Researcher: The target is bacterial 2-amino-4-hydroxy-6-hydroxymethyldihydropteridine pyrophosphokinase: MSKMIEISISLGSNINPKNNLIKANELIREKFNFIDSSNIYSSKSAGFQGNDFLNQVTICSTNLKFDKVITTLKEIESFMGRKKEKKKFSDRLIDLDLLTYGNEIIENNGKEVPHKDIEKYSFVLVPLAEVLPNNIHPKLGLSFVNLLEIKNFESEVTKLS

The starting minibinder is: PVRDYEELTEEEQEGYNALVRMLMQLERAIGKKITEAFEKELEASGLGEEEKAKRKFGHYDFMAGWSASFFAGSNKILDAYRA

Predicted complex (target, then binder):
Amino acid sequence: MSKMIEISISLGSNINPKNNLIKANELIREKFNFIDSSNIYSSKSAGFQGNDFLNQVTICSTNLKFDKVITTLKEIESFMGRKKEKKKFSDRLIDLDLLTYGNEIIENNGKEVPHKDIEKYSFVLVPLAEVLPNNIHPKLGLSFVNLLEIKNFESEVTKLS
Amino acid sequence: PVRDYEELTEEEQEGYNALVRMLMQLERAIGKKITEAFEKELEASGLGEEEKAKRKFGHYDFMAGWSASFFAGSNKILDAYRA
Repeated sequence: MSKMIEISISLGSNINPKNNLIKANELIREKFNFIDSSNIYSSKSAGFQGNDFLNQVTICSTNLKFDKVITTLKEIESFMGRKKEKKKFSDRLIDLDLLTYGNEIIENNGKEVPHKDIEKYSFVLVPLAEVLPNNIHPKLGLSFVNLLEIKNFESEVTKLS
Repeated sequence: PVRDYEELTEEEQEGYNALVRMLMQLERAIGKKITEAFEKELEASGLGEEEKAKRKFGHYDFMAGWSASFFAGSNKILDAYRA
């Protein structure tokens, strides 16, 4: 009940992405006990056209329950998207996804932890393994570094300085 | 008996949050040193590349167990703070 839980959050943006990652992390710091963030990684956008995506993983601790963490992240996304501007169909101001909630396996209201994208995309797993190298994927039973070692992702990411 | 987080004063909550950050950052720093020492020993070992890869994979399984034990101990420190 009063126990602090470690959470990891995936951040992604392809609209003014460095500034929007910084702004999102500022809002995250207001809602959670900030611990650390990974380096920012760049990847080429998929699809017809779009800007390059930047991705990052931030870790925090919190005493909030899973559902409250999910709604808090949605509120941050909504707050950042309140400006009334026309945007390209593929462009994203900010995406925030909860990747882990401690070591729990939860599926609720169309959201789940550990997040399925951990296994699917190098732009998620690379920064996650950077900041949580010793943590185990609670469903797969492998550390994130070992999961990265056995996965052969088609796309590559580039660490930004 | 240990107080719930919400029973702490705001000053105590700030100290608790800082202690959590410090403990998590300490685990990362110590874990990095352990892994660096392992990699030095492995490089000096004379083992073939296939065996080195197998040892590296096992190392991170060990590190996950080590990290869990670190945080079990850290929780005792956090409980003492809230006593």

Modeller: All structures and changes in binding here are computed, and none has been checked by measurement.

Researcher: What do the binder swaps E6->Q and A64->H do? Its loop residue E6 hydrogen-bonds to target N63, and A64, on helix 2, rests against target I136.

Modeller: They are predicted to destabilize the complex greatly. The mutant has no reliable placement on the target. Histidine may be too bulky beside I136, but either swap could be responsible.

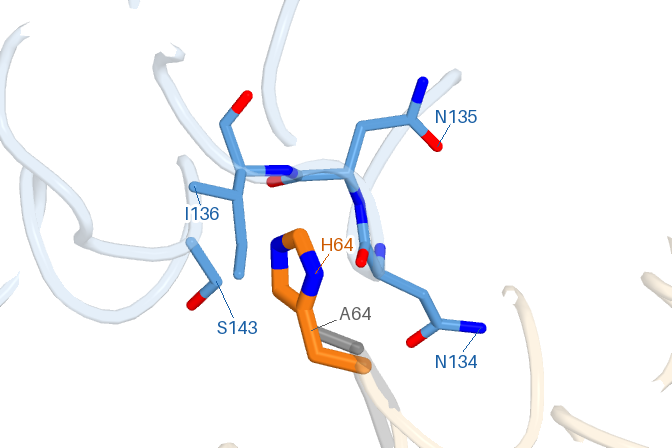
A64->H laid onto the earlier pose, with the old side chain gray, the new one orange, and target N134, N135, I136 and S143 blue. Dashes in these pictures mark polar contacts in a single prediction; the text follows the consensus of the predictions, so the two can differ.

Researcher: How about D4->N, N17->S and R21->L? Loop residue D4 touches target S2. On helix 1, N17 and R21 hydrogen-bond to target N33, and R21 also meets target I35.

Modeller: Predicted affinity is lower. The pose is uncertain, so weakened hydrogen bonding around N33 is only a possible cause.

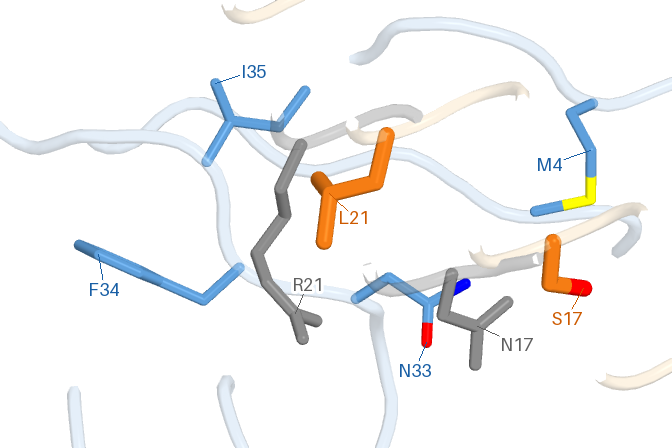
R21->L and N17->S near target M4, N33, F34 and I35.

Researcher: And F57->Y alone? This helix 2 residue lies against target L142, N146 and I150, with a backbone hydrogen bond to N146.

Modeller: That swap is predicted to be very harmful, and no dependable pose emerges. Tyrosine adds only a hydroxyl, which suggests that this largely nonpolar patch lacks the room or a bonding partner for it.

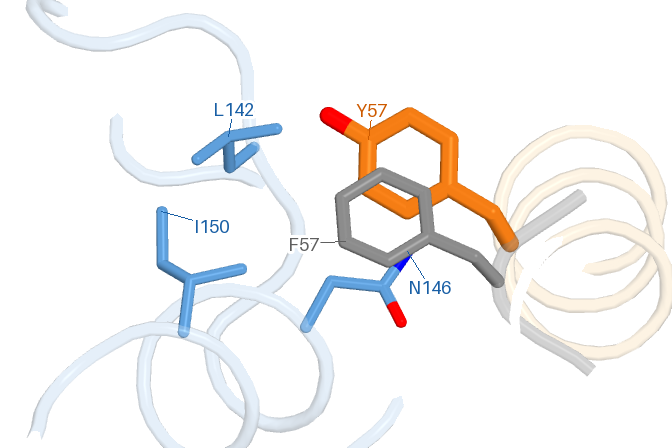
F57->Y laid onto the earlier pose, beside target L142, N146 and I150.

Researcher: What happens with D4->P, R28->P and Y60->Q? D4 touches target S2, R28 on helix 1 forms a salt bridge with target D36, and Y60 on helix 2 leans on target V145.

Modeller: Predicted affinity is far lower, and the binder's position is unresolved. Proline cannot keep the salt bridge and may distort helix 1, while glutamine gives up an aromatic surface. Their effects cannot be separated.

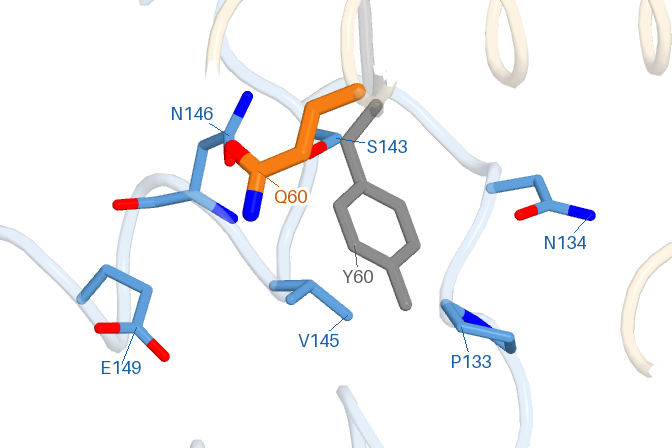
Y60->Q laid onto the earlier pose, near target P133, V145 and N146.

Researcher: What about Y5->Q? That loop tyrosine only grazes target S2 and N63.

Modeller: It is predicted to stabilize the complex, so this mutant becomes the running best. Q5 settles against target S2 and binder Y60 gains contact with target P133, although binder E6 loses its hydrogen bond to target N63. The slimmer side chain may let the loop sit differently.

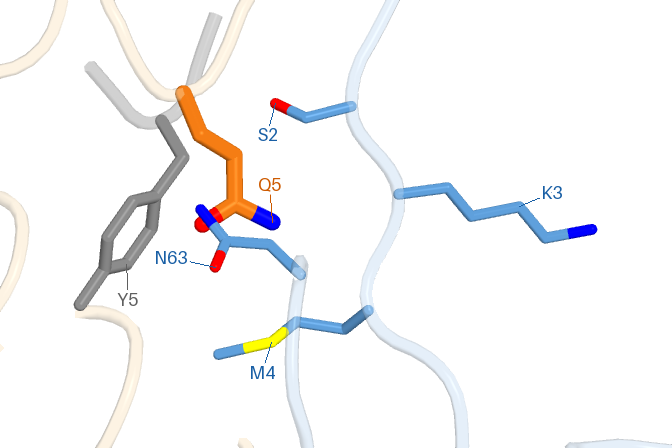
Y5->Q with target S2, K3, M4 and N63.

Researcher: With Q5 in place, what do D4->Y and E6->A do? D4 now only brushes target M1 and S2, and binder E6 has no consistent partner.

Modeller: Together they are predicted to be very harmful, leaving no trustworthy pose. The sparse contacts of the old residues don't explain so large a loss.

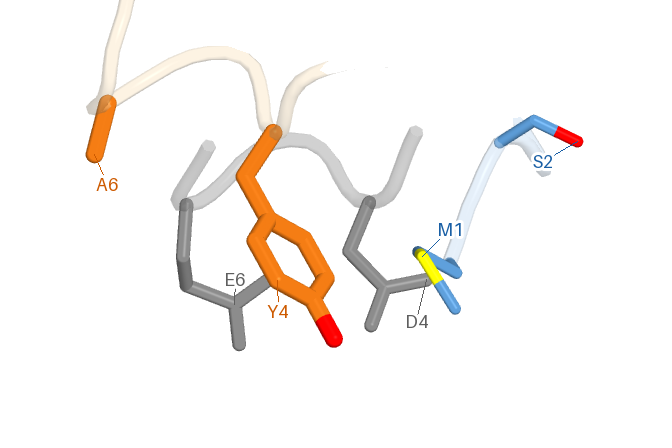
D4->Y and E6->A near target M1 and S2.

Researcher: How do R21->V and N75->D fare? R21 hydrogen-bonds to target N33 and lies along target N33, F34 and I35. N75, on helix 2, has no persistent contact.

Modeller: Predicted affinity is much higher, and both swaps join the running best. V21 only skims those residues and target S61, while D75 has no regular partner. Binder Q5 gains a hydrogen bond to the backbone of target S2, and binder N17 lets go of target N33. The shorter side chain or the more negative charge might help, but the contacts give no clear explanation, and neither swap is isolated.

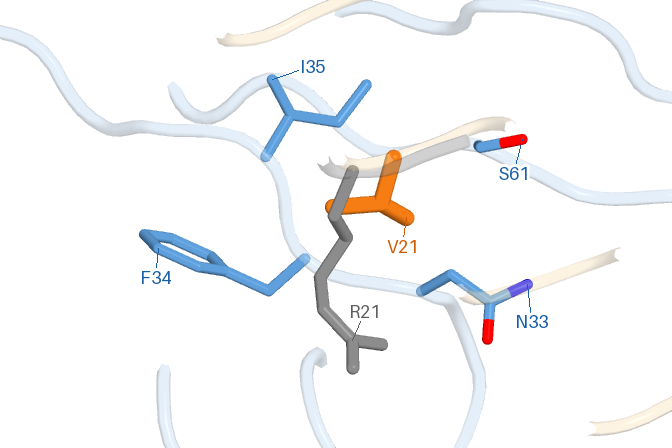
R21->V beside target N33, F34, I35 and S61.

Researcher: What of E6->F with Y60->T? Binder E6 lightly touches target M1 and S2, while Y60 rests on target P133 and V145.

Modeller: The pair is predicted to destabilize the complex severely. F6 finds no lasting contact. T60 keeps V145 and hydrogen-bonds to target N146, but loses P133. Hydrogen bonds from binder Q5, E27 and F57 to target S2, N134 and N146, respectively, also disappear. The tyrosine ring may help seat the whole binder, though F6 could share the blame.

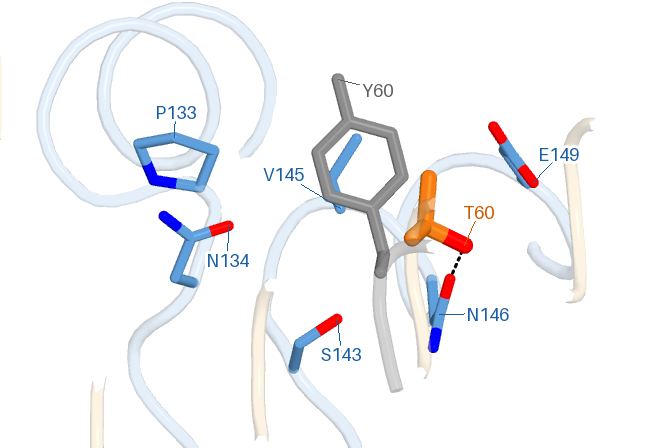
Y60->T among target P133, N134, V145 and N146.

Researcher: Take Q5->Y, M24->R and A53->K. Q5 touches target S2 and bonds to its backbone, M24 on helix 1 lies against the target's E6 and I35, and A53 on helix 2 has no regular contact.

Modeller: This combination is predicted to be helpful, and all three swaps carry forward. R24 keeps the I35 contact, adding a salt bridge with target E6 and a hydrogen bond to target N135. The restored Y5 meets target M4 and N63, while K53 just reaches target E149. Binder E6 and N17 regain their bonds to target N63 and N33, although binder V20, Q25 and R28 give up some contact.

Arginine plausibly suits this spot because its stem can cover I35 while its charged tip pairs with the glutamate. Still, the gain belongs to the swaps as a group.

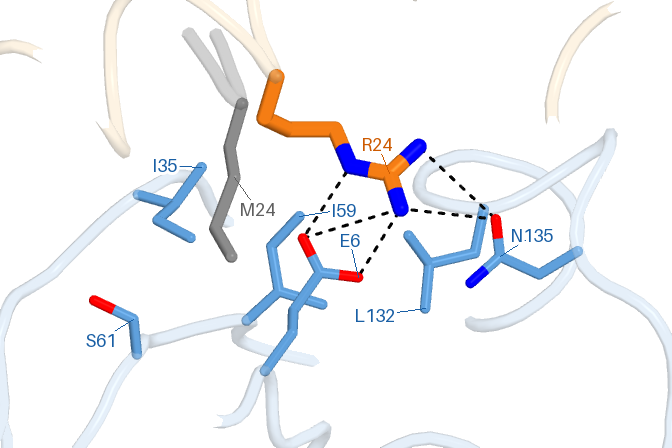
M24->R with target E6, I35, I59, S61, L132 and N135.

Researcher: What follows from R28->E and Y60->T? R28 pairs with target D36 and touches target V131, and Y60 sits against target V145.

Modeller: Predicted affinity falls far below that of the running best, and the pose is unreliable. Glutamate would probably repel D36, and threonine again removes the ring, so both may contribute.

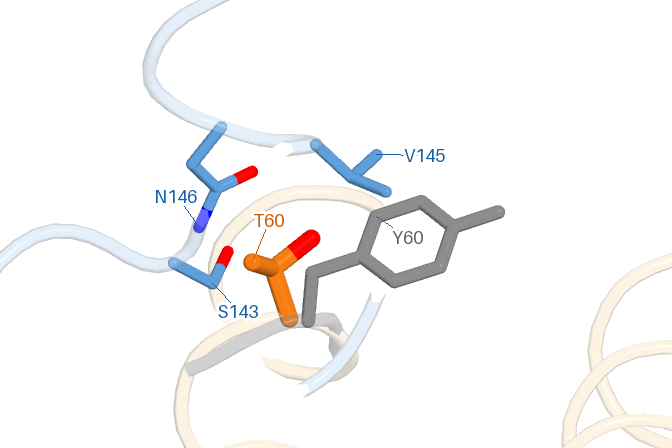
Y60->T laid onto the earlier pose, near target S143, V145 and N146.

Researcher: And D4->S with D61->T? D4 contacts target S2, and D61 on helix 2 grazes target N146.

Modeller: These are predicted to be harmless but bring no clear gain, so the running best stays. S4 touches target M1 and T61 hydrogen-bonds to N146, while binder F57 loses contact with target L142. The gains and losses may cancel.

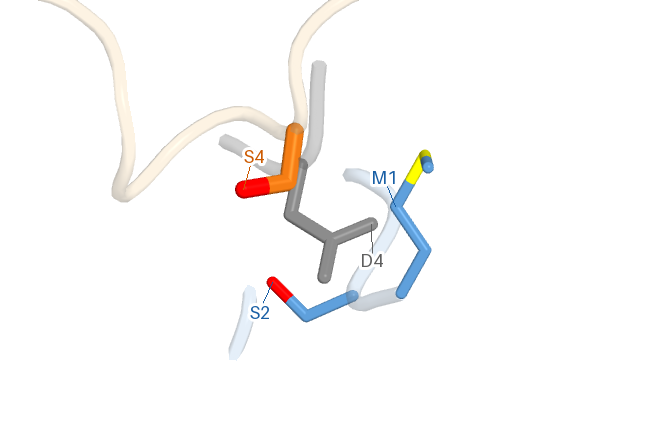
D4->S beside target M1 and S2.

Researcher: What about F57->H, M63->T and A64->S, all on helix 2? F57 lies against target L142, N146 and I150, M63 against target N134, and A64 against target I136.

Modeller: They are predicted to destabilize the complex. H57 keeps N146, including the backbone hydrogen bond, but loses L142 and I150. T63 hydrogen-bonds to N134, and S64 touches both N134 and I136. The new polar contacts apparently fail to repay the lost hydrophobic packing.

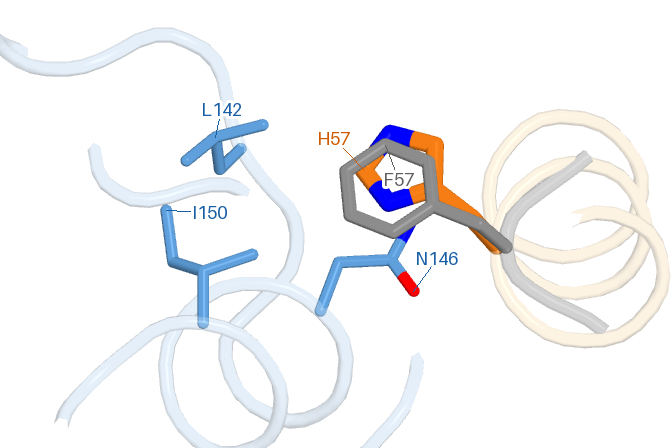
F57->H with target L142, N146 and I150.

Researcher: How does A64->D do alone, replacing the alanine against target I136?

Modeller: It is predicted to be very harmful. D64 touches target N134 instead of I136. Binder Y5 and E6 lose their hold around target M4 and N63, although binder V21 and R28 gain contact with target N33 and D36. A carboxylate is costly to bury beside isoleucine, and avoiding that may shift the binder.

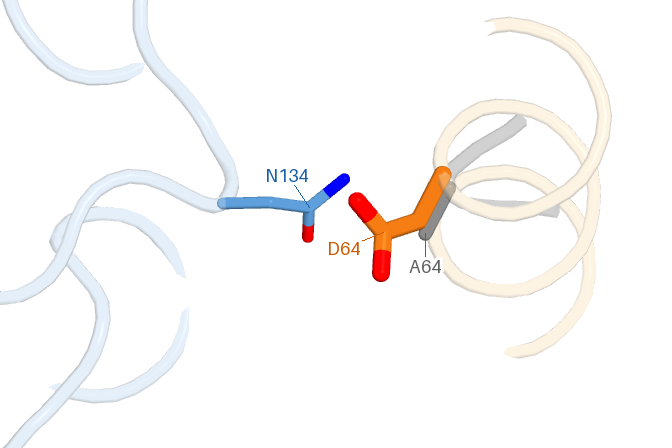
A64->D beside target N134, with the old binder laid onto the new pose.

Researcher: What do D4->Y and R82->T give? D4 touches target S2, and R82 on helix 2 hydrogen-bonds to that serine's backbone.

Modeller: Predicted affinity is about the same, and neither swap is kept. Neither new residue holds a contact, so the old ones seem dispensable. That casts suspicion on E6->A in the earlier pairing with D4->Y, though the background sequence differs.

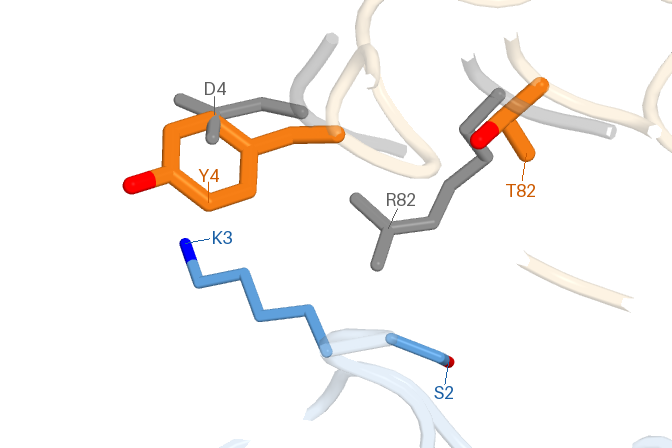
D4->Y and R82->T near target S2 and K3.

Researcher: And Y5->E, E6->L and Y60->V? Y5 rests on target M4 and N63, binder E6 hydrogen-bonds to N63, and Y60 meets target V145.

Modeller: This mutant has a much lower predicted affinity. E5 and L6 have no stable partners, and V60 touches target N146 instead of V145. Binder F57 also loses target L142 and N146, including the backbone bond. Loosening two regions at once probably accounts for the drop.

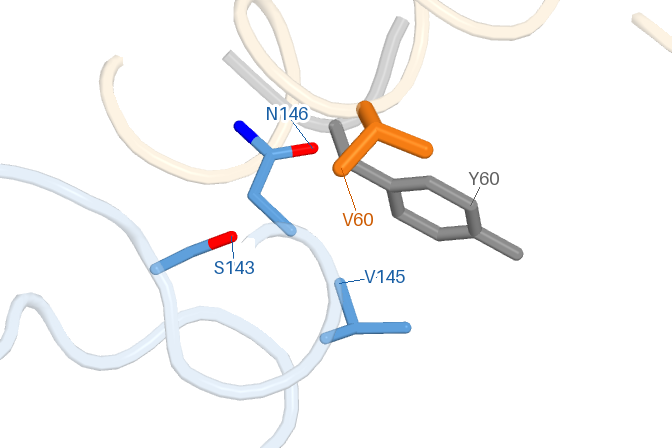
Y60->V with target S143, V145 and N146.

Researcher: Which design is best overall?

Modeller: It is the one carrying R21->V, M24->R, A53->K and N75->D, with position 5 back at tyrosine. Its predicted affinity is far higher than the start's. In its confidently modelled interface, V21 rests on target I35 and D75 forms a salt bridge with target K3.

Its sequence is: PVRDYEELTEEEQEGYNALVVMLRQLERAIGKKITEAFEKELEASGLGEEEKKKRKFGHYDFMAGWSASFFAGSDKILDAYRA

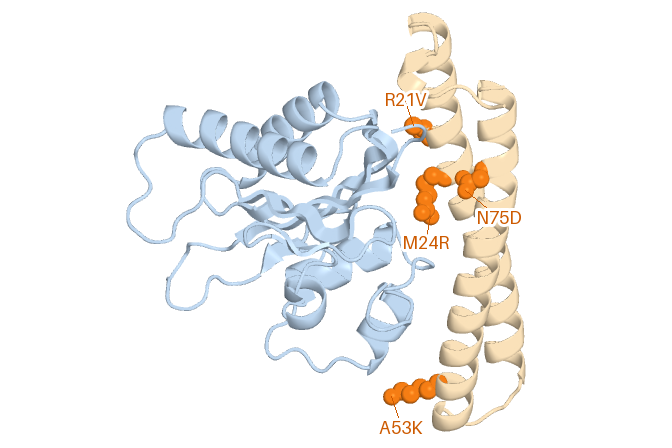
The whole final complex, with the target pale blue, the binder pale orange and side chains that differ from the start as orange spheres.

Researcher: What does this target want from a binder?

Modeller: On helix 2, the predictions favor phenylalanine at 57 against target L142 and I150, and a small nonpolar residue at 64 against target I136. Single swaps support both, warning against tyrosine at 57 and aspartate at 64. Tyrosine at 60, over target V145, also looks important, though its replacements always come with other swaps.

On helix 1, they favor valine at 21 near target I35, and arginines at 24 and 28 facing target E6 and D36, with proline and glutamate best avoided at 28. These preferences rest on combined swaps, as does aspartate at 75.

In the binder's loop, glutamate at 6 is the safer choice, and 5 can be tyrosine or glutamine depending on context. Positions 4, 61 and 82 appear tolerant. Overall, the predictions favor matching the target's charges while preserving helix 2's hydrophobic packing, and they disfavor trading that packing for hydrogen bonds.